Q: The target is 4a-hydroxytetrahydrobiopterin dehydratase from Sessilibacter corallicola: MSQYSQMNERDIDQELSRLIGWIKIESEGIAKLEKVFSYRDYQQAVQSAQRVADLADEHNHHPLLIIEWGKLTVQWWTHSANGLSETDFNLARATDDLLFVPQ

The starting nanobody, numbered sequentially along its chain, is: QVQLQESGGGLVQPGGSLRLSCTASESSENYVAAGWYRQISGKERELVARIGKFGDREDYSDSVKGRFTITRDNTKNTVYLQMNSLKRGDTAVYYCNALLSRDFRIESIWGQGTQVTVSS

This is the structural model for those sequences.
Amino acid sequence: MSQYSQMNERDIDQELSRLIGWIKIESEGIAKLEKVFSYRDYQQAVQSAQRVADLADEHNHHPLLIIEWGKLTVQWWTHSANGLSETDFNLARATDDLLFVPQ
Amino acid sequence: QVQLQESGGGLVQPGGSLRLSCTASESSENYVAAGWYRQISGKERELVARIGKFGDREDYSDSVKGRFTITRDNTKNTVYLQMNSLKRGDTAVYYCNALLSRDFRIESIWGQGTQVTVSS
């Protein structure tokens, strides 16, 4: 199976259990991964969105990014799979690594 | 194909320490992230600790915070997990995982696991 092929539900459940703070959502019949990242202000959310955009360009796979005061919402899915692929989970993990802020 | 080799597992008494190592078979220039996961018998594999590409941005599960430390030495293609103050509940198979980014692709690569047993 290609890493861009639609995953079955068992594999989705397993990969999701290995993520922290990501949920599976459905939008217009399409399964997607979603996480909301919190920040002190709008500029930190914008800067984080830019980092995710760079990650997306590096891998030629692009998420939905929603920027609000103190929040960045990131959604990954694979358009050609009409749902979730392994690439989406790998990019979700890469997003966590990229946006992690030590406390 | 890149392979990950874990080592350092074993039998230890409660309160003891172990250091796990995970060595990649090739240079880690394209590695995005690395981490340690564990599978406690009868449960799903869970995150223990993760570390960023440059050896920064460490994150830990709540159950190991303050006791475990993840570090990374990119000159040796190795990620370490220092486990202190071990408890019986830490008994598990520990797996190393890394994300490899190359040629517009990103892959998850797993080691074969190393057993850690905490018992008196």
């Amino acid at each position: 199976m290609s890493q861009y092929s639609q995953m079955n539900e068992r594999d989705i459940d397993q990969e999701l259990s290995r993520l922290i703070g990501w949920i599976k959502i459905e939008s217009e019949g399409i399964a997607k991964l979603e996480k909301v990242f919190s920040y002190r202000d709008y500029q930190q959310a914008v800067q984080s969105a830019q980092r995710v955009a760079d990650l997306a360009d590096e891998h030629n796979h692009h998420p939905l990014l929603i920027i609000e005061w103190g929040k960045l919402t990131v959604q990954w899915w694979t358009h050609s799979a009409n749902g979730l692929s392994e690439t989406d989970f790998n990019l979700a993990r890469a997003t966590d690594d990229l946006l992690f802020v030590p406390q | 194909q890149v392979q990950l080799q874990e080592s350092g597992g074993g039998l230890v008494q409660p309160g003891g320490s172990l250091r796990l190592s995970c060595t990649a078979s090739e240079s880690s220039e394209n590695y995005v992230a690395a981490g340690w996961y564990r599978q406690i018998s009868g449960k799903e594999r869970e995150l223990v600790a993760r570390i960023g590409k440059f050896g920064d941005r460490e994150d830990y599960s709540d159950s190991v915070k303050g006791r475990f430390t993840i570090t990374r030495d990119n000159t040796k293609n190795t990620v370490y997990l220092q486990m202190n103050s071990l408890k019986r509940g830490d008994t598990a198979v520990y797996y190393c995982n890394a994300l490899l980014s190359r040629d517009f692709r990103i892959e998850s690569i797993w080691g074969q696991g190393t057993q850690v047993t905490v018992s008196s």

A: All structures and outcomes here are computed, and none has been checked by experiment.

Q: Tell me plainly whether Val32Ser/Gly52Ser/Arg57Gly is predicted to help or harm binding.

A: It is predicted to help, and this variant becomes the reference. In the binder's CDR2, Arg57 lay against target Phe100 and hydrogen-bonded to the backbone of target Leu98, but it also sat near the like charge of target Arg51. Glycine gives up that bond and most of the packing, perhaps a fair price for ending the repulsion. Ser32 in CDR1 loses valine's faint contacts, Ser52 still grazes target Asp97, and binder Lys53 gains a backbone hydrogen bond to that aspartate. No single change can take the credit.

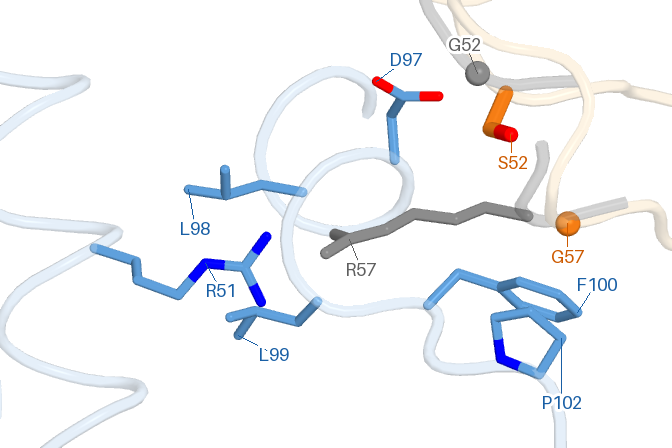
Arg57Gly and Gly52Ser near target Arg51, Asp97, Leu98 and Phe100, with old side chains gray, new ones orange and target residues blue. Each close-up shows one of several predicted models, with close polar atoms joined by dashes; only those that persist from model to model count as bonds in the text.

Q: Would the Gly55Arg variant be expected to bind more weakly than the reference, or more strongly?

A: Much more weakly, most likely. Gly55 in CDR2 has no lasting contact with the target, yet with arginine there the binder finds no reliable placement. The loop may need glycine's backbone freedom, or lack room for a long, charged side chain.

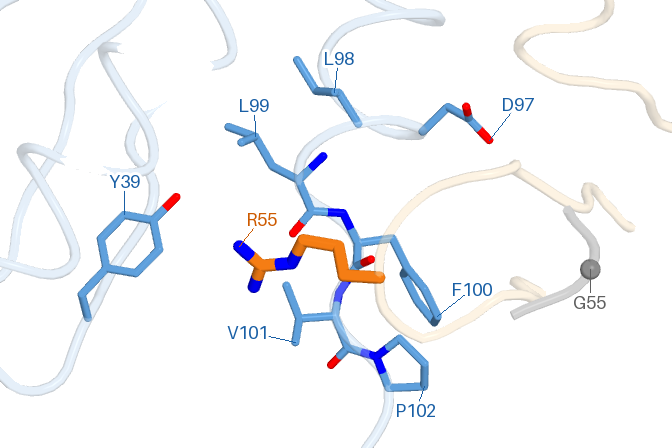
Gly55Arg overlaid on the earlier pose, near target Asp97, Leu98 and Phe100.

Q: Is Gly55Arg/Arg105Ser/Ser108Gln a predicted upgrade?

A: No, a large downgrade, with no dependable complex. In the reference's CDR3, Arg105 brushes target Gln3, Tyr4 and His59, while Ser108 hydrogen-bonds to target Arg93. Gly55Arg is damaging enough alone, so this step says little about the other two changes.

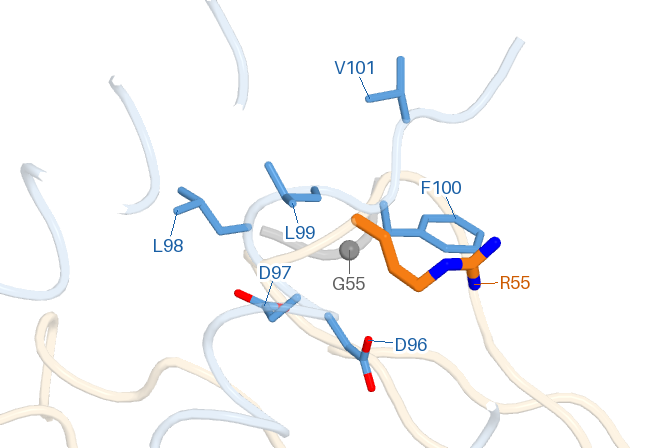
Gly55Arg overlaid on the earlier pose, near target Asp96, Asp97 and Phe100.

Q: Would the Phe54Leu variant be expected to bind less well than the reference?

A: No, it is predicted to bind better, and it becomes the new reference. Neither side chain at this CDR2 position touches the target steadily, and binder Phe104 even loses its packing against target His59. The contacts don't explain the gain, though a smaller hydrophobic residue might suit the loop itself.

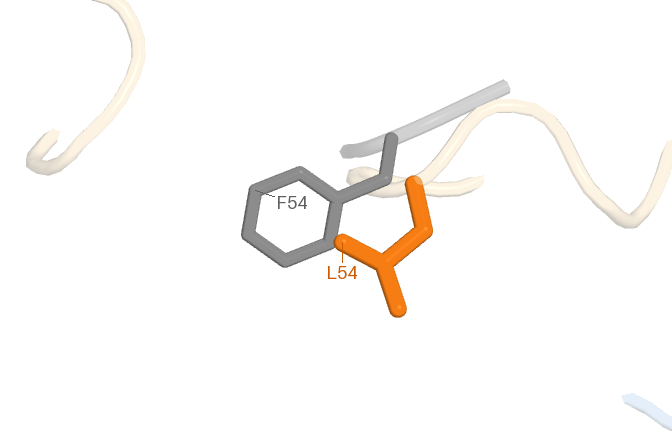
Phe54Leu, with no target residue close enough to draw.

Q: Predict the outcome of Ala33Tyr/Gly57Leu/Asp59Val on complex formation.

A: It is predicted to be strongly disfavoured, and no clear binding arrangement emerges. Ala33 in CDR1 rests against target Asp97 while its backbone hydrogen-bonds to target Arg93, so a tyrosine ring may not fit. In CDR2, Gly57 skims target Phe100 and Asp59 lies against target Ile20. Greasier residues might seem suited to those neighbours, but this step cannot separate their effects from the tyrosine's.

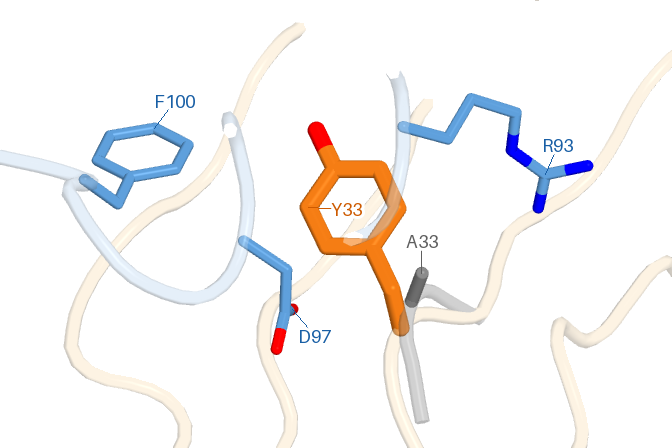
Ala33Tyr overlaid on the earlier pose, near target Arg93, Asp97 and Phe100.

Q: In the prediction, does Asn97Trp help or harm binding?

A: It harms it greatly. The binder's Asn97, at the base of CDR3, hydrogen-bonds to target Arg93, and with tryptophan the placement becomes uncertain. A compact amide can accept a hydrogen bond from arginine, whereas the bulky indole cannot readily do so and probably crowds the site.

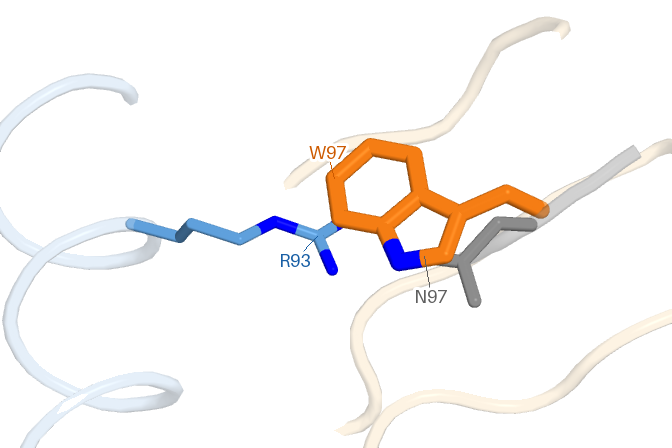
Asn97Trp overlaid on the earlier pose, beside target Arg93.

Q: Would Ala33Gly be expected to bind more weakly than the reference, or more strongly?

A: More strongly, most likely, and it is carried forward as the reference. Glycine keeps the backbone hydrogen bond to target Arg93 and trades alanine's packing on target Asp97 for a backbone hydrogen bond to it. Elsewhere, binder Arg50 settles against target Phe100, Phe104 regains target His59, and Ser108 regains its bond to target Arg93. Removing the methyl group plausibly lets CDR1 sit closer to this helix.

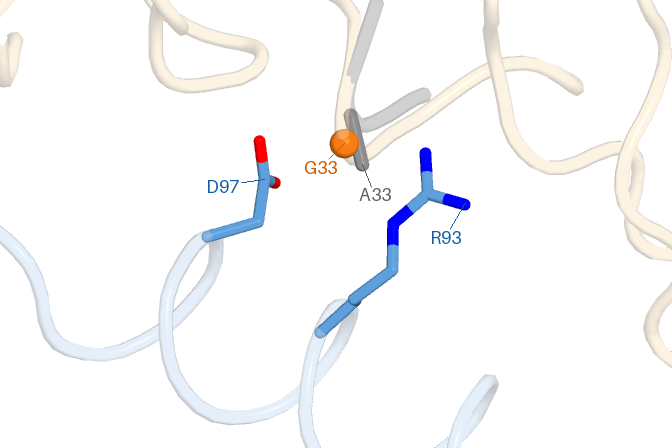
Ala33Gly beside target Arg93 and Asp97.

Q: Is Gly55Arg/Arg102Gly/Phe104Gly an upgrade in the predictions?

A: No, a severe downgrade that leaves the complex poorly defined. In CDR3, Arg102 has no steady partner, but Phe104 rests on target His59 and Asn60, and glycine has no ring to offer them. With Gly55Arg also present, the cost of these CDR3 changes cannot be read off.

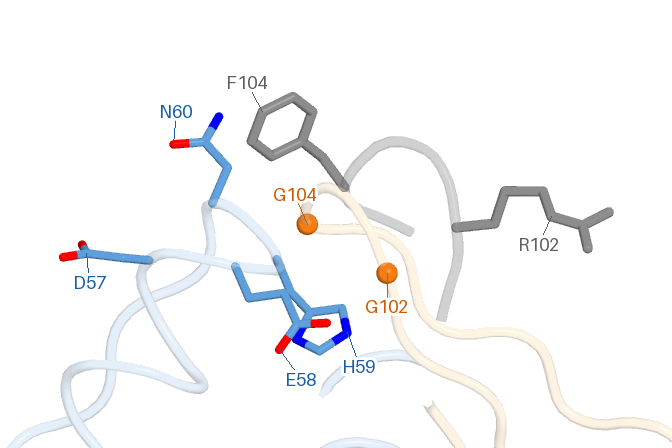
Phe104Gly and Arg102Gly overlaid on the earlier pose, near target Glu58, His59 and Asn60.

Q: Would the Arg105Ser variant be expected to bind less well than the reference?

A: Yes, far less well. Binder Arg105 packs against target Gln3, and serine replaces that packing with a hydrogen bond to the same residue. This small exchange hardly explains so large a drop. Arginine's reach or its positive charge may matter, and a new hydrogen bond is evidently no guarantee of improvement.

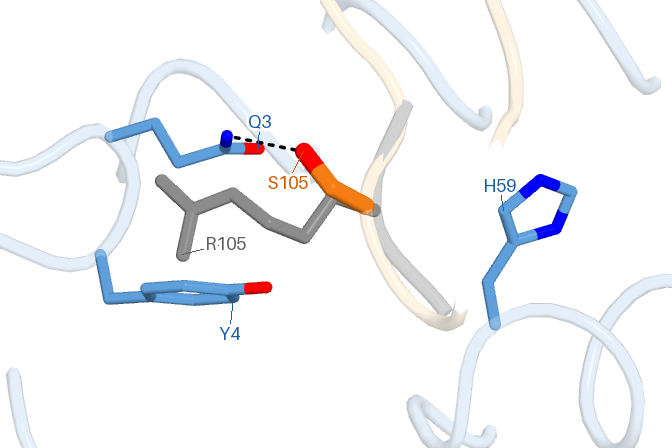
Arg105Ser near target Gln3, Tyr4 and His59.

Q: Predict the outcome of Asp56Gly on complex formation.

A: It is predicted to be disfavoured. Asp56 in CDR2 only grazes target Val101, and glycine loses that touch. Binder Ser52 also comes off target Phe100, while framework Arg45 ends up near the like charge of target Arg18. The change makes positions 55 to 57 all glycine, which may leave the loop too loose.

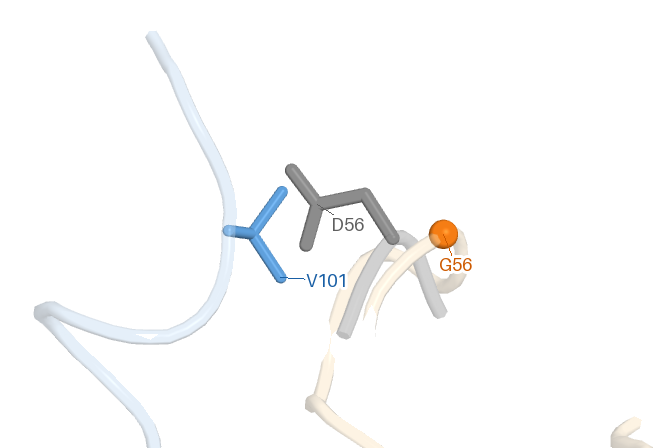
Asp56Gly near target Val101.

Q: Tell me plainly whether Arg102Gly helps or harms predicted binding.

A: It harms it. Neither arginine nor glycine at this CDR3 position holds a steady contact with the target, so the contacts offer no explanation. Extra loop flexibility or the loss of positive charge could be responsible.

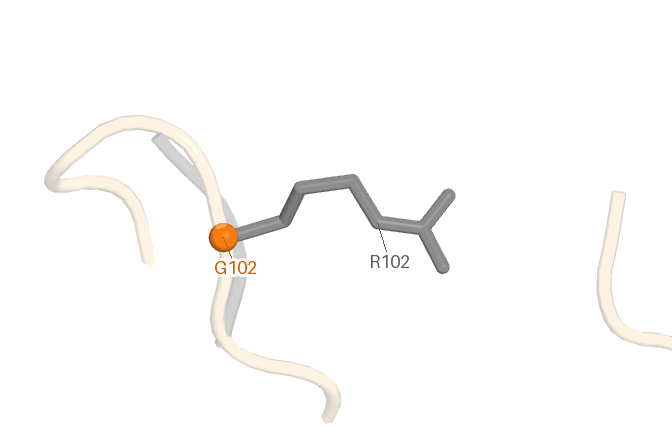
Arg102Gly, with no target residue near enough to be shown.

Q: Would Glu58Trp/Ser101Arg/Glu107Ile be expected to bind more weakly than the reference, or more strongly?

A: Far more weakly, most likely, as no trustworthy pose results. Binder Glu58 in CDR2 only brushes target Phe100, and Glu107 in CDR3 only brushes target Gln3 and Asn90. Ser101 is more closely engaged, both touching and hydrogen-bonding to target His59. Putting a long arginine there is a plausible cause, though it is not isolated here.

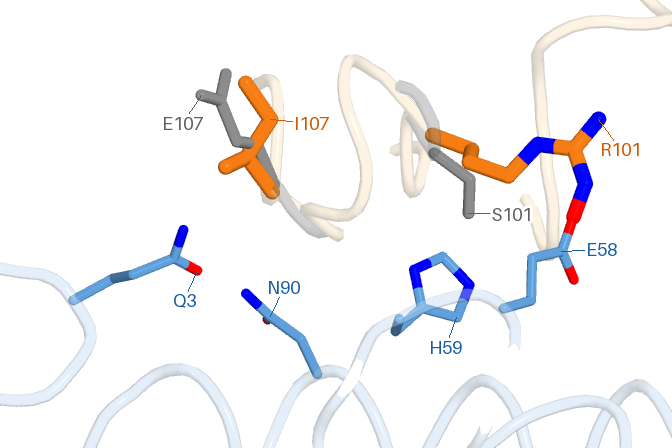
Ser101Arg and Glu107Ile near target Gln3, Glu58, His59 and Asn90.

Q: Is Gly55Arg by itself a predicted upgrade on the current reference?

A: No, a large downgrade. Gly55 still has no regular partner on the target, and arginine again leaves the binder without a convincing placement. Gaining Leu54 and Gly33 has not made the binder any more tolerant of this change.

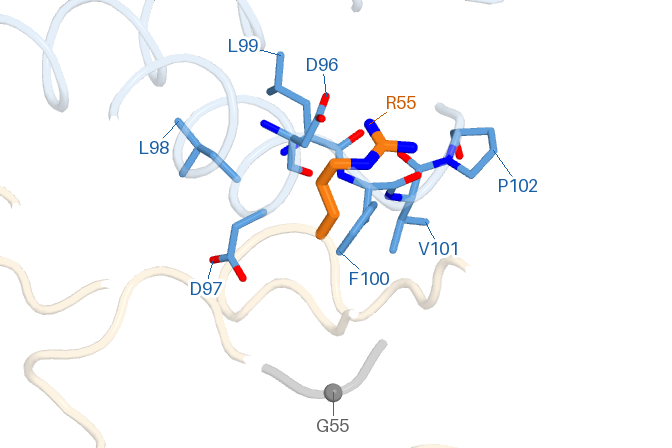
Gly55Arg overlaid on the earlier pose, near target Asp97, Phe100 and Val101.

Q: Would the Ser108Gln variant be expected to bind less well than the reference?

A: Yes, less well. Binder Ser108 hydrogen-bonds to target Arg93, whereas the longer glutamine reaches target Glu15 and Asn90 instead. Framework Tyr37 picks up Arg93, but the backbone bonds from binder Gly33 to target Arg93 and from binder Lys53 to target Asp97 disappear, as does binder Arg50's packing on target Ile20. The new bonds seem to come at the price of shifting the binder.

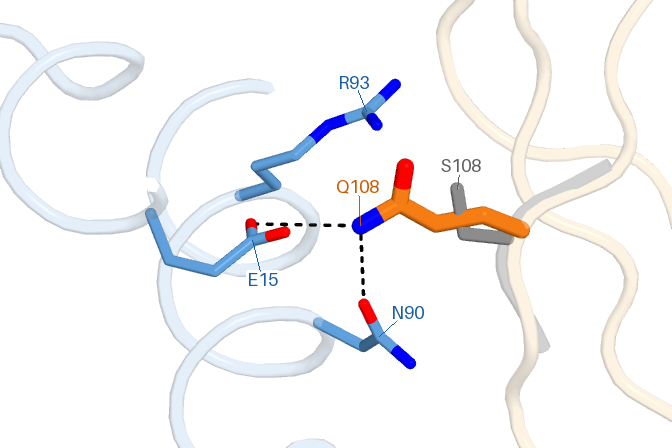
Ser108Gln among target Glu15, Asn90 and Arg93.

Q: Predict the outcome of Ser101Val on complex formation.

A: It is predicted to be heavily disfavoured, with no well-defined complex. Valine is only modestly larger than serine, but it is branched and has no hydroxyl to hydrogen-bond to target His59. Together with the earlier variant carrying arginine here, this suggests that the position needs a small polar side chain.

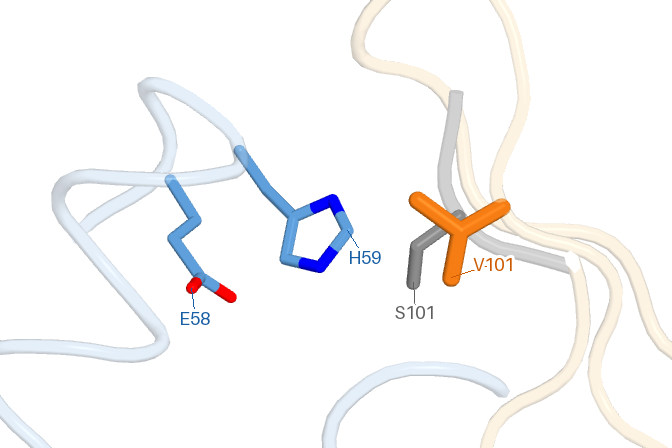
Ser101Val beside target Glu58 and His59.

Q: In the prediction, does Arg102Gly/Phe104Gly/Arg105Ser help or harm binding?

A: It harms it badly. Binder position 102 remains out of contact, while the packing of Phe104 on target His59 and Asn60, and of Arg105 on target Gln3, dwindles to glancing touches. Binder Arg50 also leaves target Phe100, and binder Arg45 nears the like-charged target Arg18. Both arginine changes are harmful alone, so the ring's share is unknown.

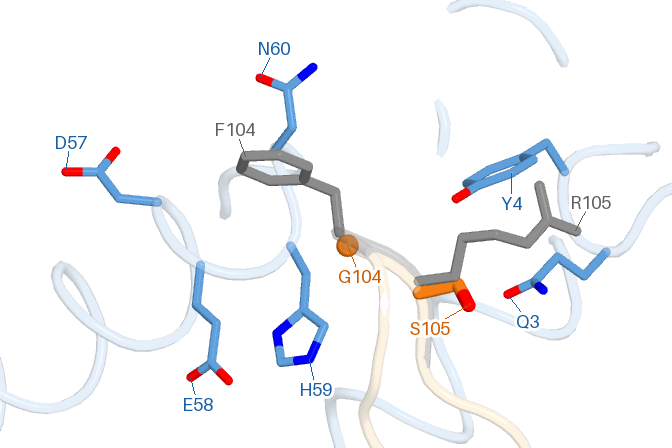
Phe104Gly and Arg105Ser near target Gln3, Tyr4, His59 and Asn60.

Q: Would Phe104Gly/Arg105Ser/Ser108Gln be expected to bind more weakly than the reference, or more strongly?

A: Much more weakly, most likely. Binder positions 104 and 105 keep only light contact around target His59, and Gln108 again swaps target Arg93 for Glu15 and Asn90, with binder Tyr37 taking up the arginine. Binder Arg45 loses its backbone bond to target Arg18 and sits near its charge. Binder Arg50 escapes the like charge of target Lys35 but also leaves target Ile20. Arg105Ser alone could account for a drop this large.

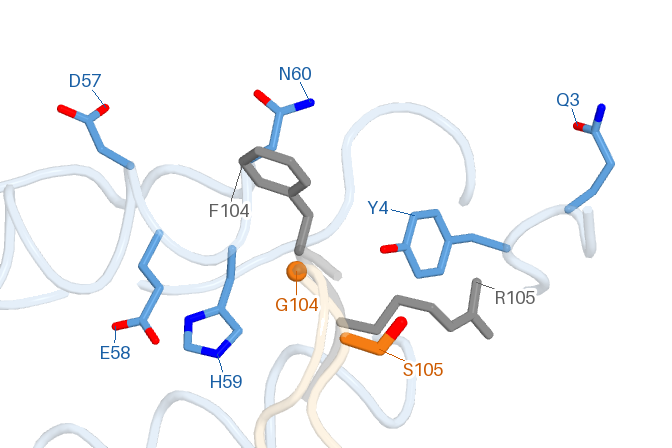
Phe104Gly and Arg105Ser near target Gln3, Glu58, His59 and Asn60.

Q: Is Lys53Ile/Phe104Gly/Ser108Gln a predicted upgrade?

A: No, a steep downgrade without a reliable pose. In the reference, binder Lys53 bonds through its backbone to target Asp97, Phe104 covers target His59 and Asn60, and Ser108 holds target Arg93. Isoleucine could in principle keep a backbone bond, but it removes a positive charge near an aspartate. Only Ser108Gln has been seen alone, and its smaller penalty suggests that the other changes add to the damage.

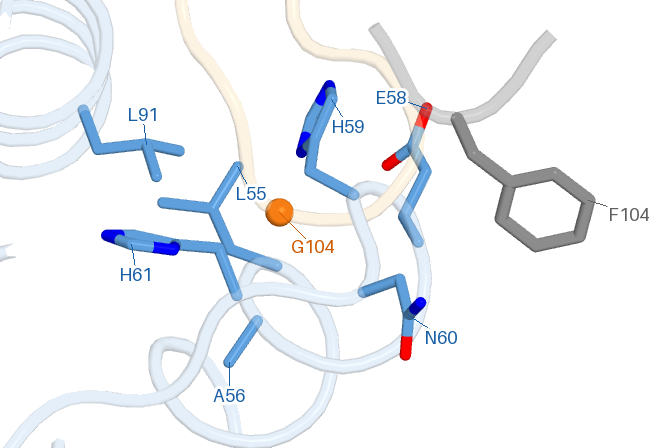
Phe104Gly overlaid on the earlier pose, near target Glu58, His59 and Asn60.

Q: Which design comes out best overall?

A: The one carrying Val32Ser/Ala33Gly/Gly52Ser/Phe54Leu/Arg57Gly. Its interface is confidently modelled, and it is predicted to bind far better than the start. Its sequence is: QVQLQESGGGLVQPGGSLRLSCTASESSENYSGAGWYRQISGKERELVARISKLGDGEDYSDSVKGRFTITRDNTKNTVYLQMNSLKRGDTAVYYCNALLSRDFRIESIWGQGTQVTVSS

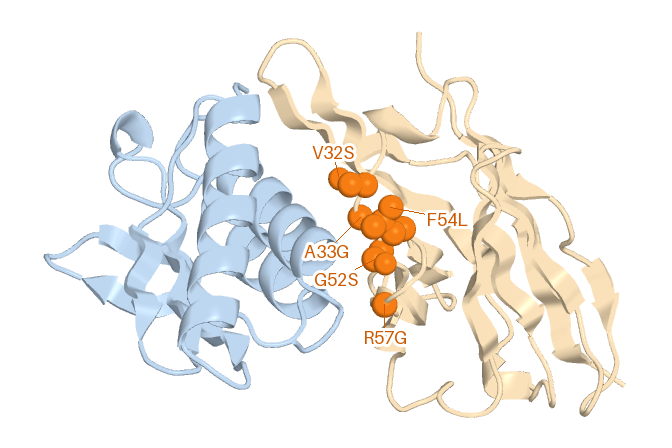
The whole final complex, with the target pale blue, the binder pale orange and side chains that differ from the start as orange spheres.

Q: What does this target want from a binder?

A: The predictions favour small or compact polar residues against the target helix bearing Arg93 and Asp97. Binder Gly33 offers its backbone to both, Asn97 and Ser108 hydrogen-bond to the arginine, and the backbone of Lys53 bonds to the aspartate. Hydrophobic Leu99 and Ile106 cover the adjoining surface around target Asn90, although neither was varied. At target His59, the favoured arrangement is a small hydroxyl at binder position 101 with Phe104 alongside, and a long arginine at 105 reaching target Gln3.

Further along, binder Arg50 forms a salt bridge with target Asp96 and joins Ser52 and Asp59 against target Phe100. The framework contributes too: Leu47 meets target Ile20, Tyr37 and Arg45 meet target Arg18, and Glu44 bonds to target Gln14.

The predictions argue against bulk at binder positions 97 and 108, and probably 33, against valine at 101 and arginine at 55, and possibly against a positive charge facing target Arg51. They also favour keeping binder Leu54, Gly55, Asp56 and Arg102, which affect the outcome while making little or no contact with the target.